# Editing a minibinder against a RinA family regulator

Let us begin with a phenylalanine, an aromatic ring that sits on a target helix among leucines, lysines and amide side chains. The target is a RinA family phage transcriptional regulator from Bacillaceae, and our binder has 64 residues and two helices. Every structure and binding outcome here comes from calculation, and none from experiment.

Target sequence: MYTLQEISKSKRKKLVKNIEKHLKNYNNYKVAILNLSKQLEFIATNDNLEIFKESVDDDCEFQESVDKLASELQHIKLVKDSIDISLSELTELEYKFVQYRYFKNWTIEKSALEIGYSDKALFVIRNQVMDKLLISLGSVVYM

Starting binder: MRRRRRRLSSVASEIVSKFFKFFSELMEDNSKYVEEDGGEDAAKFIFSQVARFVEIVLSALRRL

This is the structural model for those sequences.
């Protein structure tokens, strides 16, 4: 069984960077899920249109593109759902930190002012958040 | 031999109409994501997603 103490400082830093990238993209993931779902629904609802019907040839560029859209949707939903579960484990203070720093992309100074904490206190909160997310987002971080 | 141009013109017109309705409804659904800080960046991301889908539909039209 691994503990956070068994992760090298360098490896932890890389994993935290990946978590931050996912958090910064969280709203884009929500947008992508909406758009990809609607695109696939549009194709499925209009499958009687000539352009969406499968050709007689084995090589179908359109169906390949549709399969890639569906695969992308499945992957993005996995990541987004994992983030949602992980966020539900945060305290109200920790969630506000994530919201301000990553979802709103505020500076540490602006975030600290709004929360009513010092910059040093926010650094402690950041480490607490990342310790939780390293556990809860483990497999997703490598995806 | 059958005339494909009449069917292509009719199919293209139908697709354009349905796509504009689809796009209009989608942008309304996306509006809440562009209301916040960084709304210009969200709008750019949404347009890139739609542009890719337009290319897929246009590629399918070229098969007709």
């Amino acid at each position: 069984m691994y503990t956070l103490q068994e992760i090298s400082k360098s490896k932890r830093k890389k994993l935290v960077k990946n978590i931050e990238k996912h958090l910064k993209n969280y709203n884009n993931y929500k947008v992508a899920i909406l758009n990809l779902s609607k695109q696939l629904e549009f194709i499925a609802t209009n499958d009687n249109l000539e352009i969406f019907k499968e050709s007689v040839d084995d090589d179908c560029e359109f169906q390949e593109s549709v399969d890639k859209l569906a695969s992308e949707l499945q992957h993005i939903k996995l990541v987004k759902d994992s983030i949602d579960i992980s966020l539900s484990e945060l305290t109200e203070l920790e969630y506000k930190f994530v919201q301000y720093r990553y979802f709103k992309n505020w500076t540490i100074e602006k975030s600290a002012l709004e929360i009513g904490y010092s910059d040093k206190a926010l650094f402690v909160i950041r480490n607490q958040v990342m310790d939780k997310l390293l556990i809860s987002l483990g497999s997703v971080v490598y995806m | 031999m059958r005339r494909r141009r009449r069917r292509l013109s009719s199919v293209a017109s139908e697709i354009v109409s349905k796509f504009f309705k689809f796009f209009s409804e989608l942008m309304e659904d996306n509006s809440k994501y562009v209301e916040e800080d960084g709304g210009e960046d969200a709008a750019k991301f949404i347009f890139s997603q739609v542009a890719r889908f337009v290319e897929i539909v246009l590629s399918a039209l070229r098969r007709l």

That ring is the target's F42, and both binder helices touch it. Throughout, positions belong to the binder, while names such as F42 belong to the target. Each design edits the running best, initially the starting binder, and only improvements are carried forward.

## 1. Positions 29 and 30

On the first helix, we have D to F at position 29 and N to Q at position 30. The aspartate touches L34 and forms a salt bridge with K38, while the asparagine hydrogen-bonds to N35.

With these edits in place, predicted binding is far weaker than for the running best. No reliable pose emerges, perhaps because two neighboring polar contacts are disturbed together.

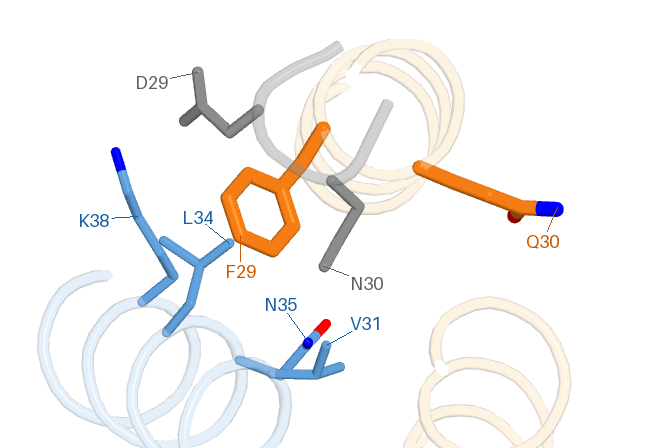
D to F at position 29 and N to Q at position 30 are overlaid on the earlier pose, with old side chains gray, new ones orange, and target V31, L34, N35 and K38 blue. Throughout, dashed lines are the polar contacts of just the one model drawn; the text follows the consensus of the predictions, so the two can differ.

## 2. Position 49

On the second helix, consider Q to H at position 49. The glutamine rests against N35 and makes a backbone hydrogen bond with Q39.

What this edit produces is tighter predicted binding, so it carries forward. Histidine keeps both contacts and adds A32 and L36, suggesting that its flat ring covers this surface better.

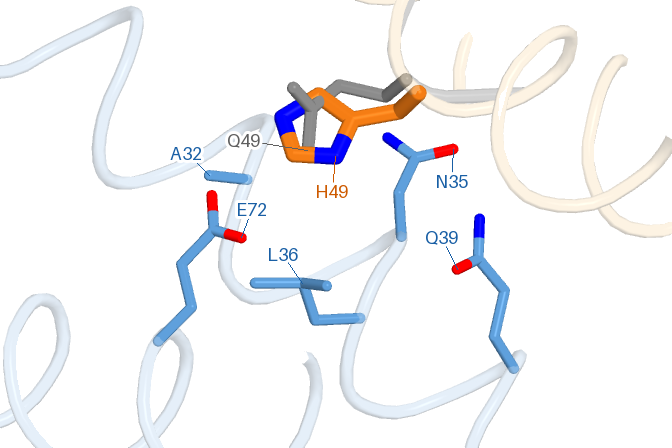
Q to H at position 49 appears beside target A32, N35, L36 and Q39.

## 3. Positions 22 and 30

Now take F to M at position 22 and N to V at position 30. The phenylalanine lies across K38, Q39 and F42, and the asparagine bonds to N35.

Under these edits, computed affinity falls sharply. The binder's placement becomes uncertain, plausibly because methionine lacks the ring's broad face and valine's side chain cannot hydrogen-bond.

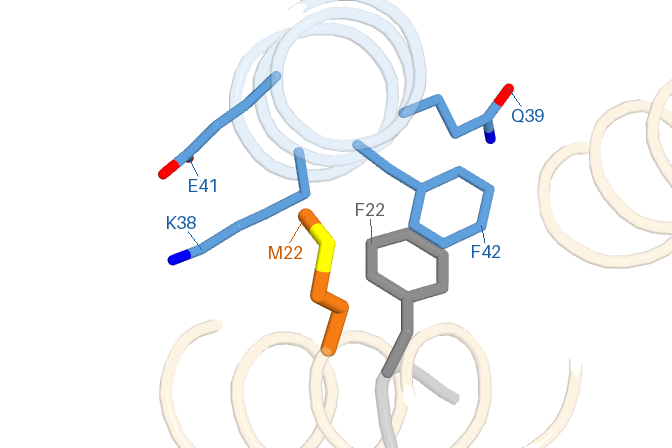
F to M at position 22 appears beside target K38, Q39 and F42.

## 4. Positions 7, 19 and 52

This design combines R to A at position 7, F to Y at position 19 and R to S at position 52. Loop position 7 has no lasting contact, position 19 touches F42, and position 52 meets L69 and pairs with E72.

Predicted affinity is greatly diminished versus the running best, with no dependable pose. Serine cannot replace arginine's salt bridge, which may contribute.

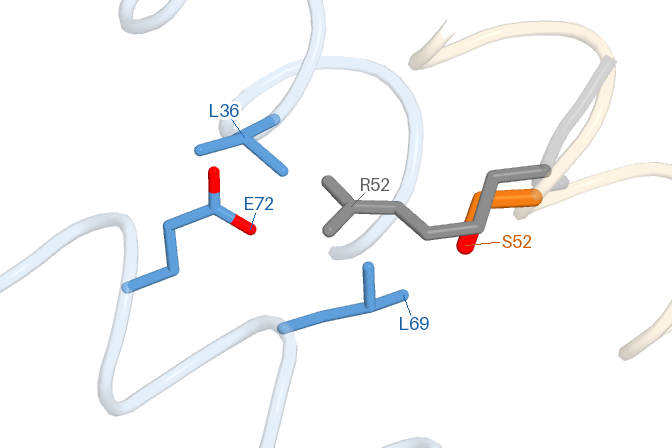
R to S at position 52 appears beside target L69 and E72.

## 5. Positions 30, 33 and 46

Here come N to S at position 30, Y to I at position 33 and I to V at position 46. The asparagine bonds to N35, the tyrosine covers K30, V31 and L34, and the isoleucine touches V31.

Introduced into the running best, these edits produce a large loss in modelled binding. No clear arrangement results. All three side chains shrink, possibly leaving this patch poorly covered.

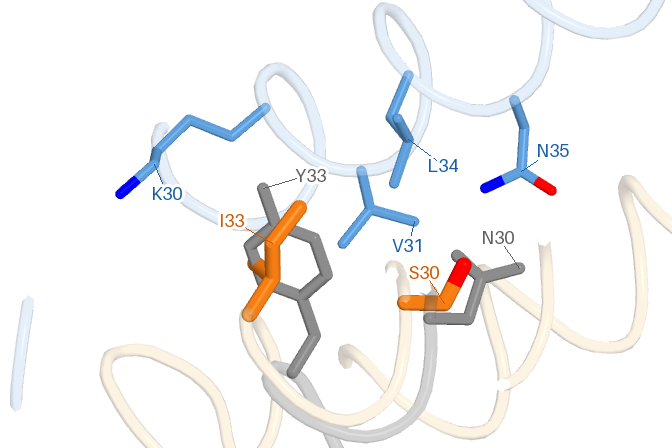
Y to I at position 33 and N to S at position 30 appear beside target K30, V31, L34 and N35.

## 6. Positions 18, 46 and 49

Consider K to L at position 18, I to R at position 46 and H to M at position 49. The lysine touches F42 and L49 and bonds to N46, the isoleucine meets V31, and the histidine contacts A32, N35, L36 and Q39.

After these edits, the binder is expected to hold on far more loosely. Without a trustworthy pose, we can only suspect the lost ring or the new charge near nonpolar V31.

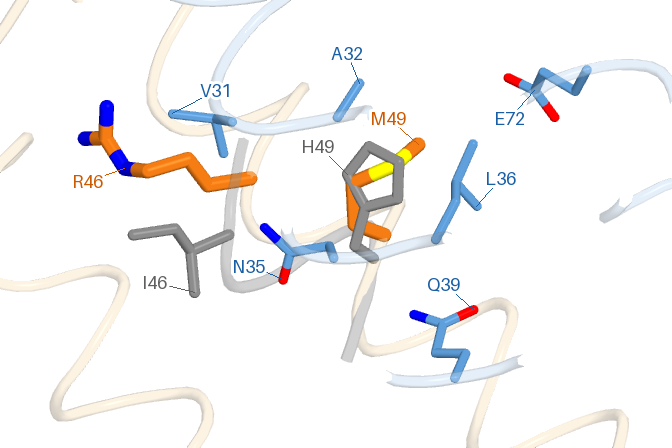
H to M at position 49 and I to R at position 46 appear beside target V31, A32, N35 and L36.

## 7. Positions 18 and 29

Next are K to E at position 18 and D to E at position 29. The lysine contacts F42, N46 and L49, and the aspartate contacts L34 and K38.

With both in place, predicted binding is stronger, giving a new running best. Position 18 retains only F42, while position 29 keeps its packing and salt bridge. Positions 14 and 15 gain N48 as some I51 contacts disappear, so the benefit may involve resettling along the interface.

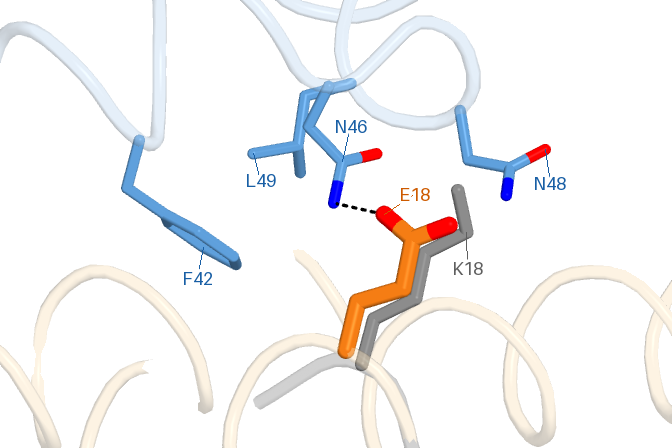
K to E at position 18 appears beside target F42, N46, N48 and L49.

## 8. Positions 11, 29 and 52

We turn to V to N at position 11, E to W at position 29 and R to N at position 52. The valine touches N48, the glutamate pairs with K38, and the arginine with E72.

What these edits produce is much weaker computed binding. The pose is unresolved, and removing two salt bridges is a likely reason.

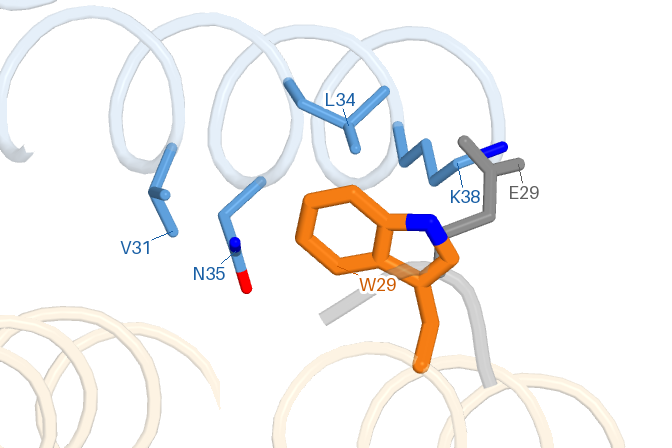
E to W at position 29 appears beside target L34 and K38.

## 9. Positions 18, 45 and 53

Take E to K at position 18, F to M at position 45 and F to L at position 53. Position 18 touches F42; position 45 covers N28, V31 and A32; position 53 meets Q39, F42, I43 and L69.

Under these edits, predicted affinity drops steeply. The binder shifts: lysine meets T45, methionine keeps only N28, and leucine loses I43 and L69. Leucine may be too small to span that surface, though its effect is not isolated.

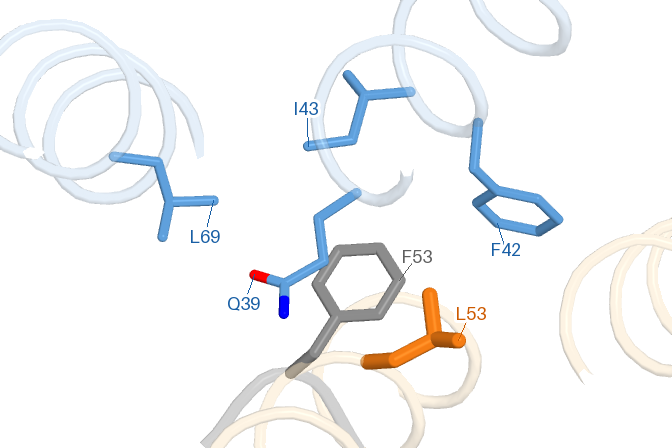
F to L at position 53 appears beside target Q39, F42, I43 and L69.

## 10. Positions 29, 63 and 64

Now we have E to L at position 29, R to M at position 63 and L to F at position 64. The glutamate pairs with K38, the arginine with D59 and E61, and the terminal leucine touches F52.

Modelled affinity is much diminished, and the binder finds no convincing placement. Losing charge pairs at two distant sites could explain this.

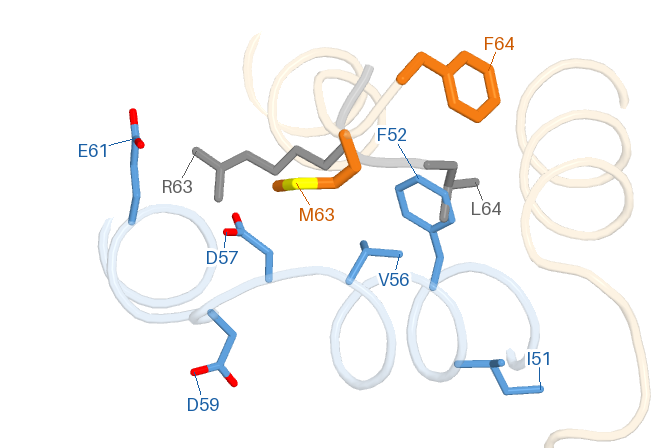
R to M at position 63 and L to F at position 64 appear beside target F52, D59 and E61.

## 11. Positions 30, 37 and 63

This design has N to S at position 30, D to S at position 37 and R to K at position 63. The asparagine bonds to N35, the loop aspartate grazes K104 and W106, and the arginine bridges D59 and E61.

Introduced together, they produce a large predicted loss in binding. Serine preserves the N35 bond, position 37 brushes N27, and lysine leaves the acids for F52. Packing also thins at positions 19, 29 and 33, so the damage may be distributed.

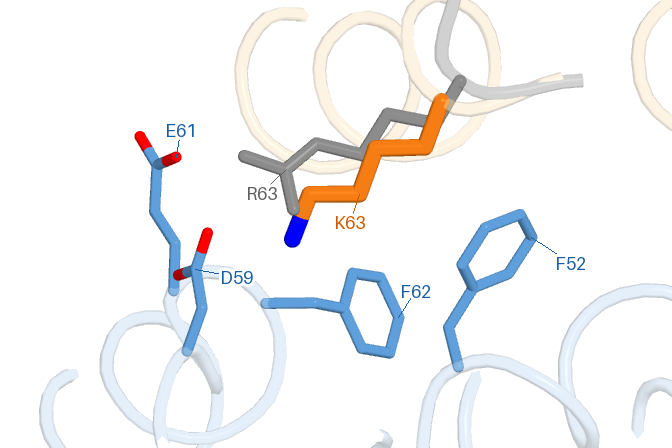
R to K at position 63 appears beside target F52, D59 and E61.

## 12. Positions 11 and 41

Consider V to I at position 11 and D to S at position 41. The valine rests on N48, and the aspartate just reaches N28.

After these edits, the binder is predicted to hold on about as tightly, so neither is kept. Isoleucine still meets N48, and serine hydrogen-bonds to N28, perhaps merely replacing a bond to water.

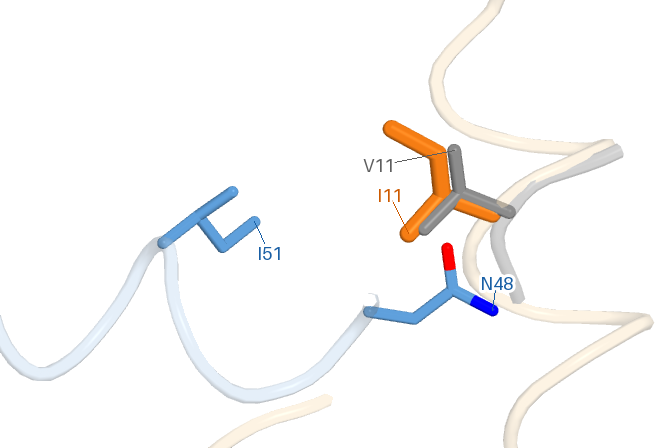
V to I at position 11 appears beside target N48 and I51.

## 13. Positions 29, 52 and 60

Next come E to L at position 29, R to M at position 52 and A to F at position 60. The glutamate pairs with K38, the arginine with E72, and the alanine sits against F52 and F62.

With these in place, computed binding is weaker. Leucine lies against L34 and K38, methionine against K68, L69 and E72, and phenylalanine against L49 and F52. The nonpolar packing apparently fails to repay two lost salt bridges.

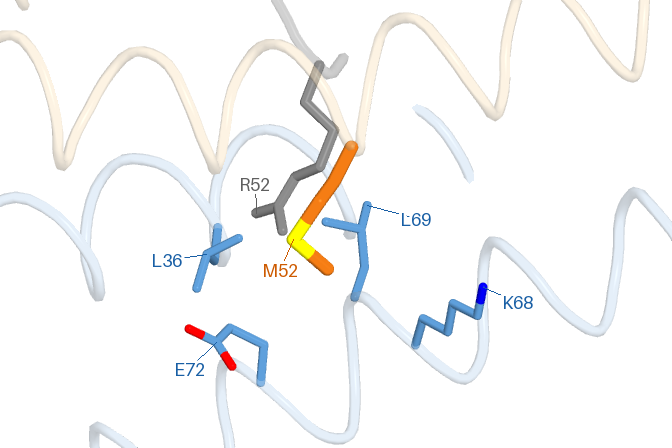
R to M at position 52 appears beside target K68, L69 and E72.

## 14. Positions 11, 45 and 46

Take V to I at position 11, F to S at position 45 and I to V at position 46. Position 11 touches N48, the phenylalanine covers N28, V31 and A32, and position 46 skims V31.

What this combination produces is tighter predicted binding, and all three edits carry forward. The new side chains only graze the target, while position 18 gains a hydrogen bond to N48. That bond also appears in designs 11 and 13, so the contacts do not readily explain the gain.

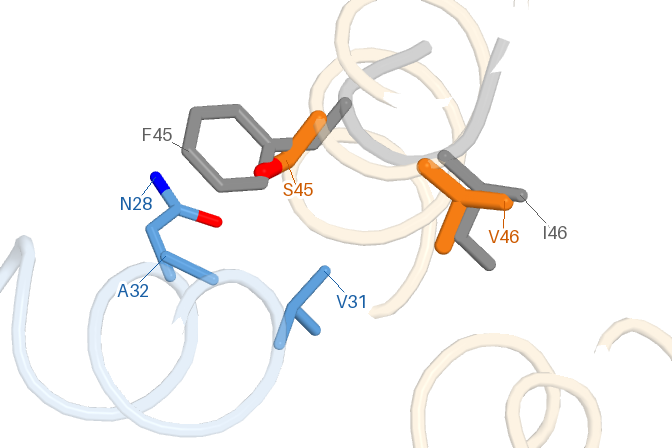
F to S at position 45 and I to V at position 46 appear beside target N28, V31 and A32.

## 15. Position 63

Here is R to K at position 63 alone. The arginine forms salt bridges with D59 and E61.

Under this edit, predicted affinity holds about steady, and arginine stays. Lysine keeps the E61 bridge and bonds to the backbone of D58. Either positive residue seems workable here, suggesting that design 11 suffers from its other edits or its different background.

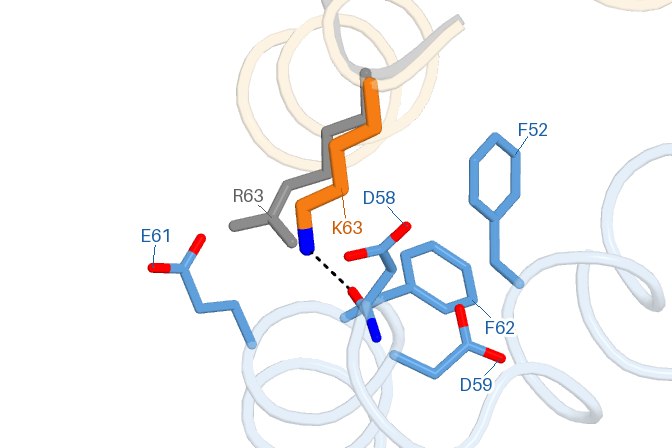
R to K at position 63 appears beside target D58, D59 and E61.

## 16. Positions 26, 49 and 56

We turn to L to V at position 26, H to Y at position 49 and I to L at position 56. Position 26 covers L34, N35 and K38; position 49 meets A32, N35, L36 and Q39; position 56 touches F62, S65 and L69.

Computed affinity is greatly diminished versus the running best. Tyrosine keeps histidine's contacts and adds a hydrogen bond to E72, but valine retains only K38, and positions 53 and 56 lose L69. The lost packing probably outweighs the new bond.

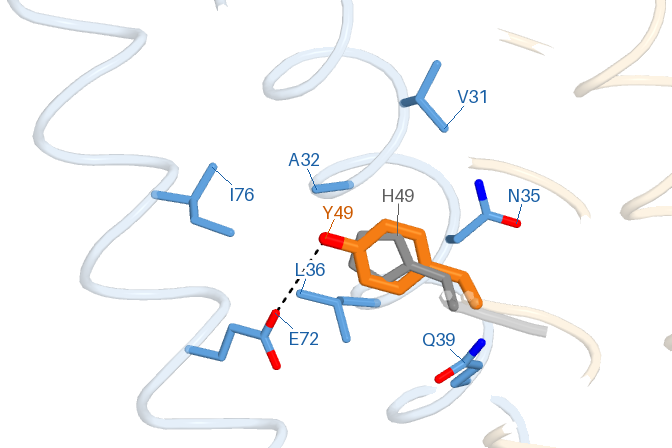
H to Y at position 49 appears beside target A32, N35, L36, Q39 and E72.

## What the predictions favor

Design 14 is the overall best, combining its edits with those of designs 2 and 7. It has a confidently modelled interface and far better predicted binding than the start.

Final binder: MRRRRRRLSSIASEIVSEFFKFFSELMEENSKYVEEDGGEDAAKSVFSHVARFVEIVLSALRRL

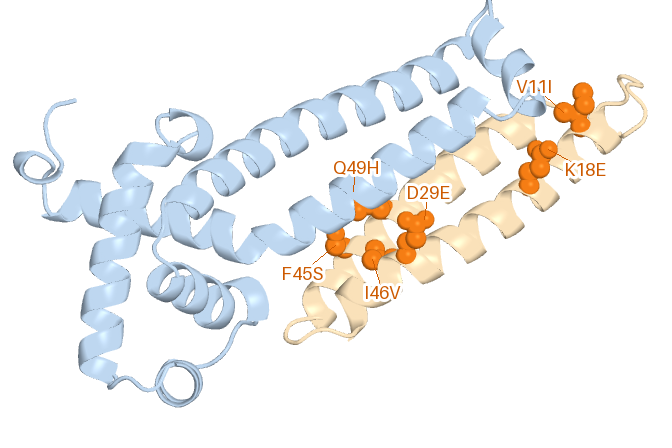
The final complex shows the target in pale blue and the binder in pale orange, with side chains changed from the start as orange spheres.

So what does this target want? The predictions favor phenylalanines at positions 19, 22 and 53 around F42, flanked by leucine at 26, tyrosine at 33 and isoleucine at 56. Histidine at position 49, against A32, N35 and L36, is the only improvement traced to a single edit.

Around that core, they favor asparagine at position 30 facing N35, glutamate at 18 near N46 and N48, and complementary charges: an acid at 29 for K38, arginine at 52 for E72, and arginine or lysine at 63 for E61. Positions 45 and 46 accept smaller side chains.

Most edits come in groups, so the individual preferences remain inferences. Still, the predictions argue against shrinking the central packing residues or trading the salt bridges for neutral side chains.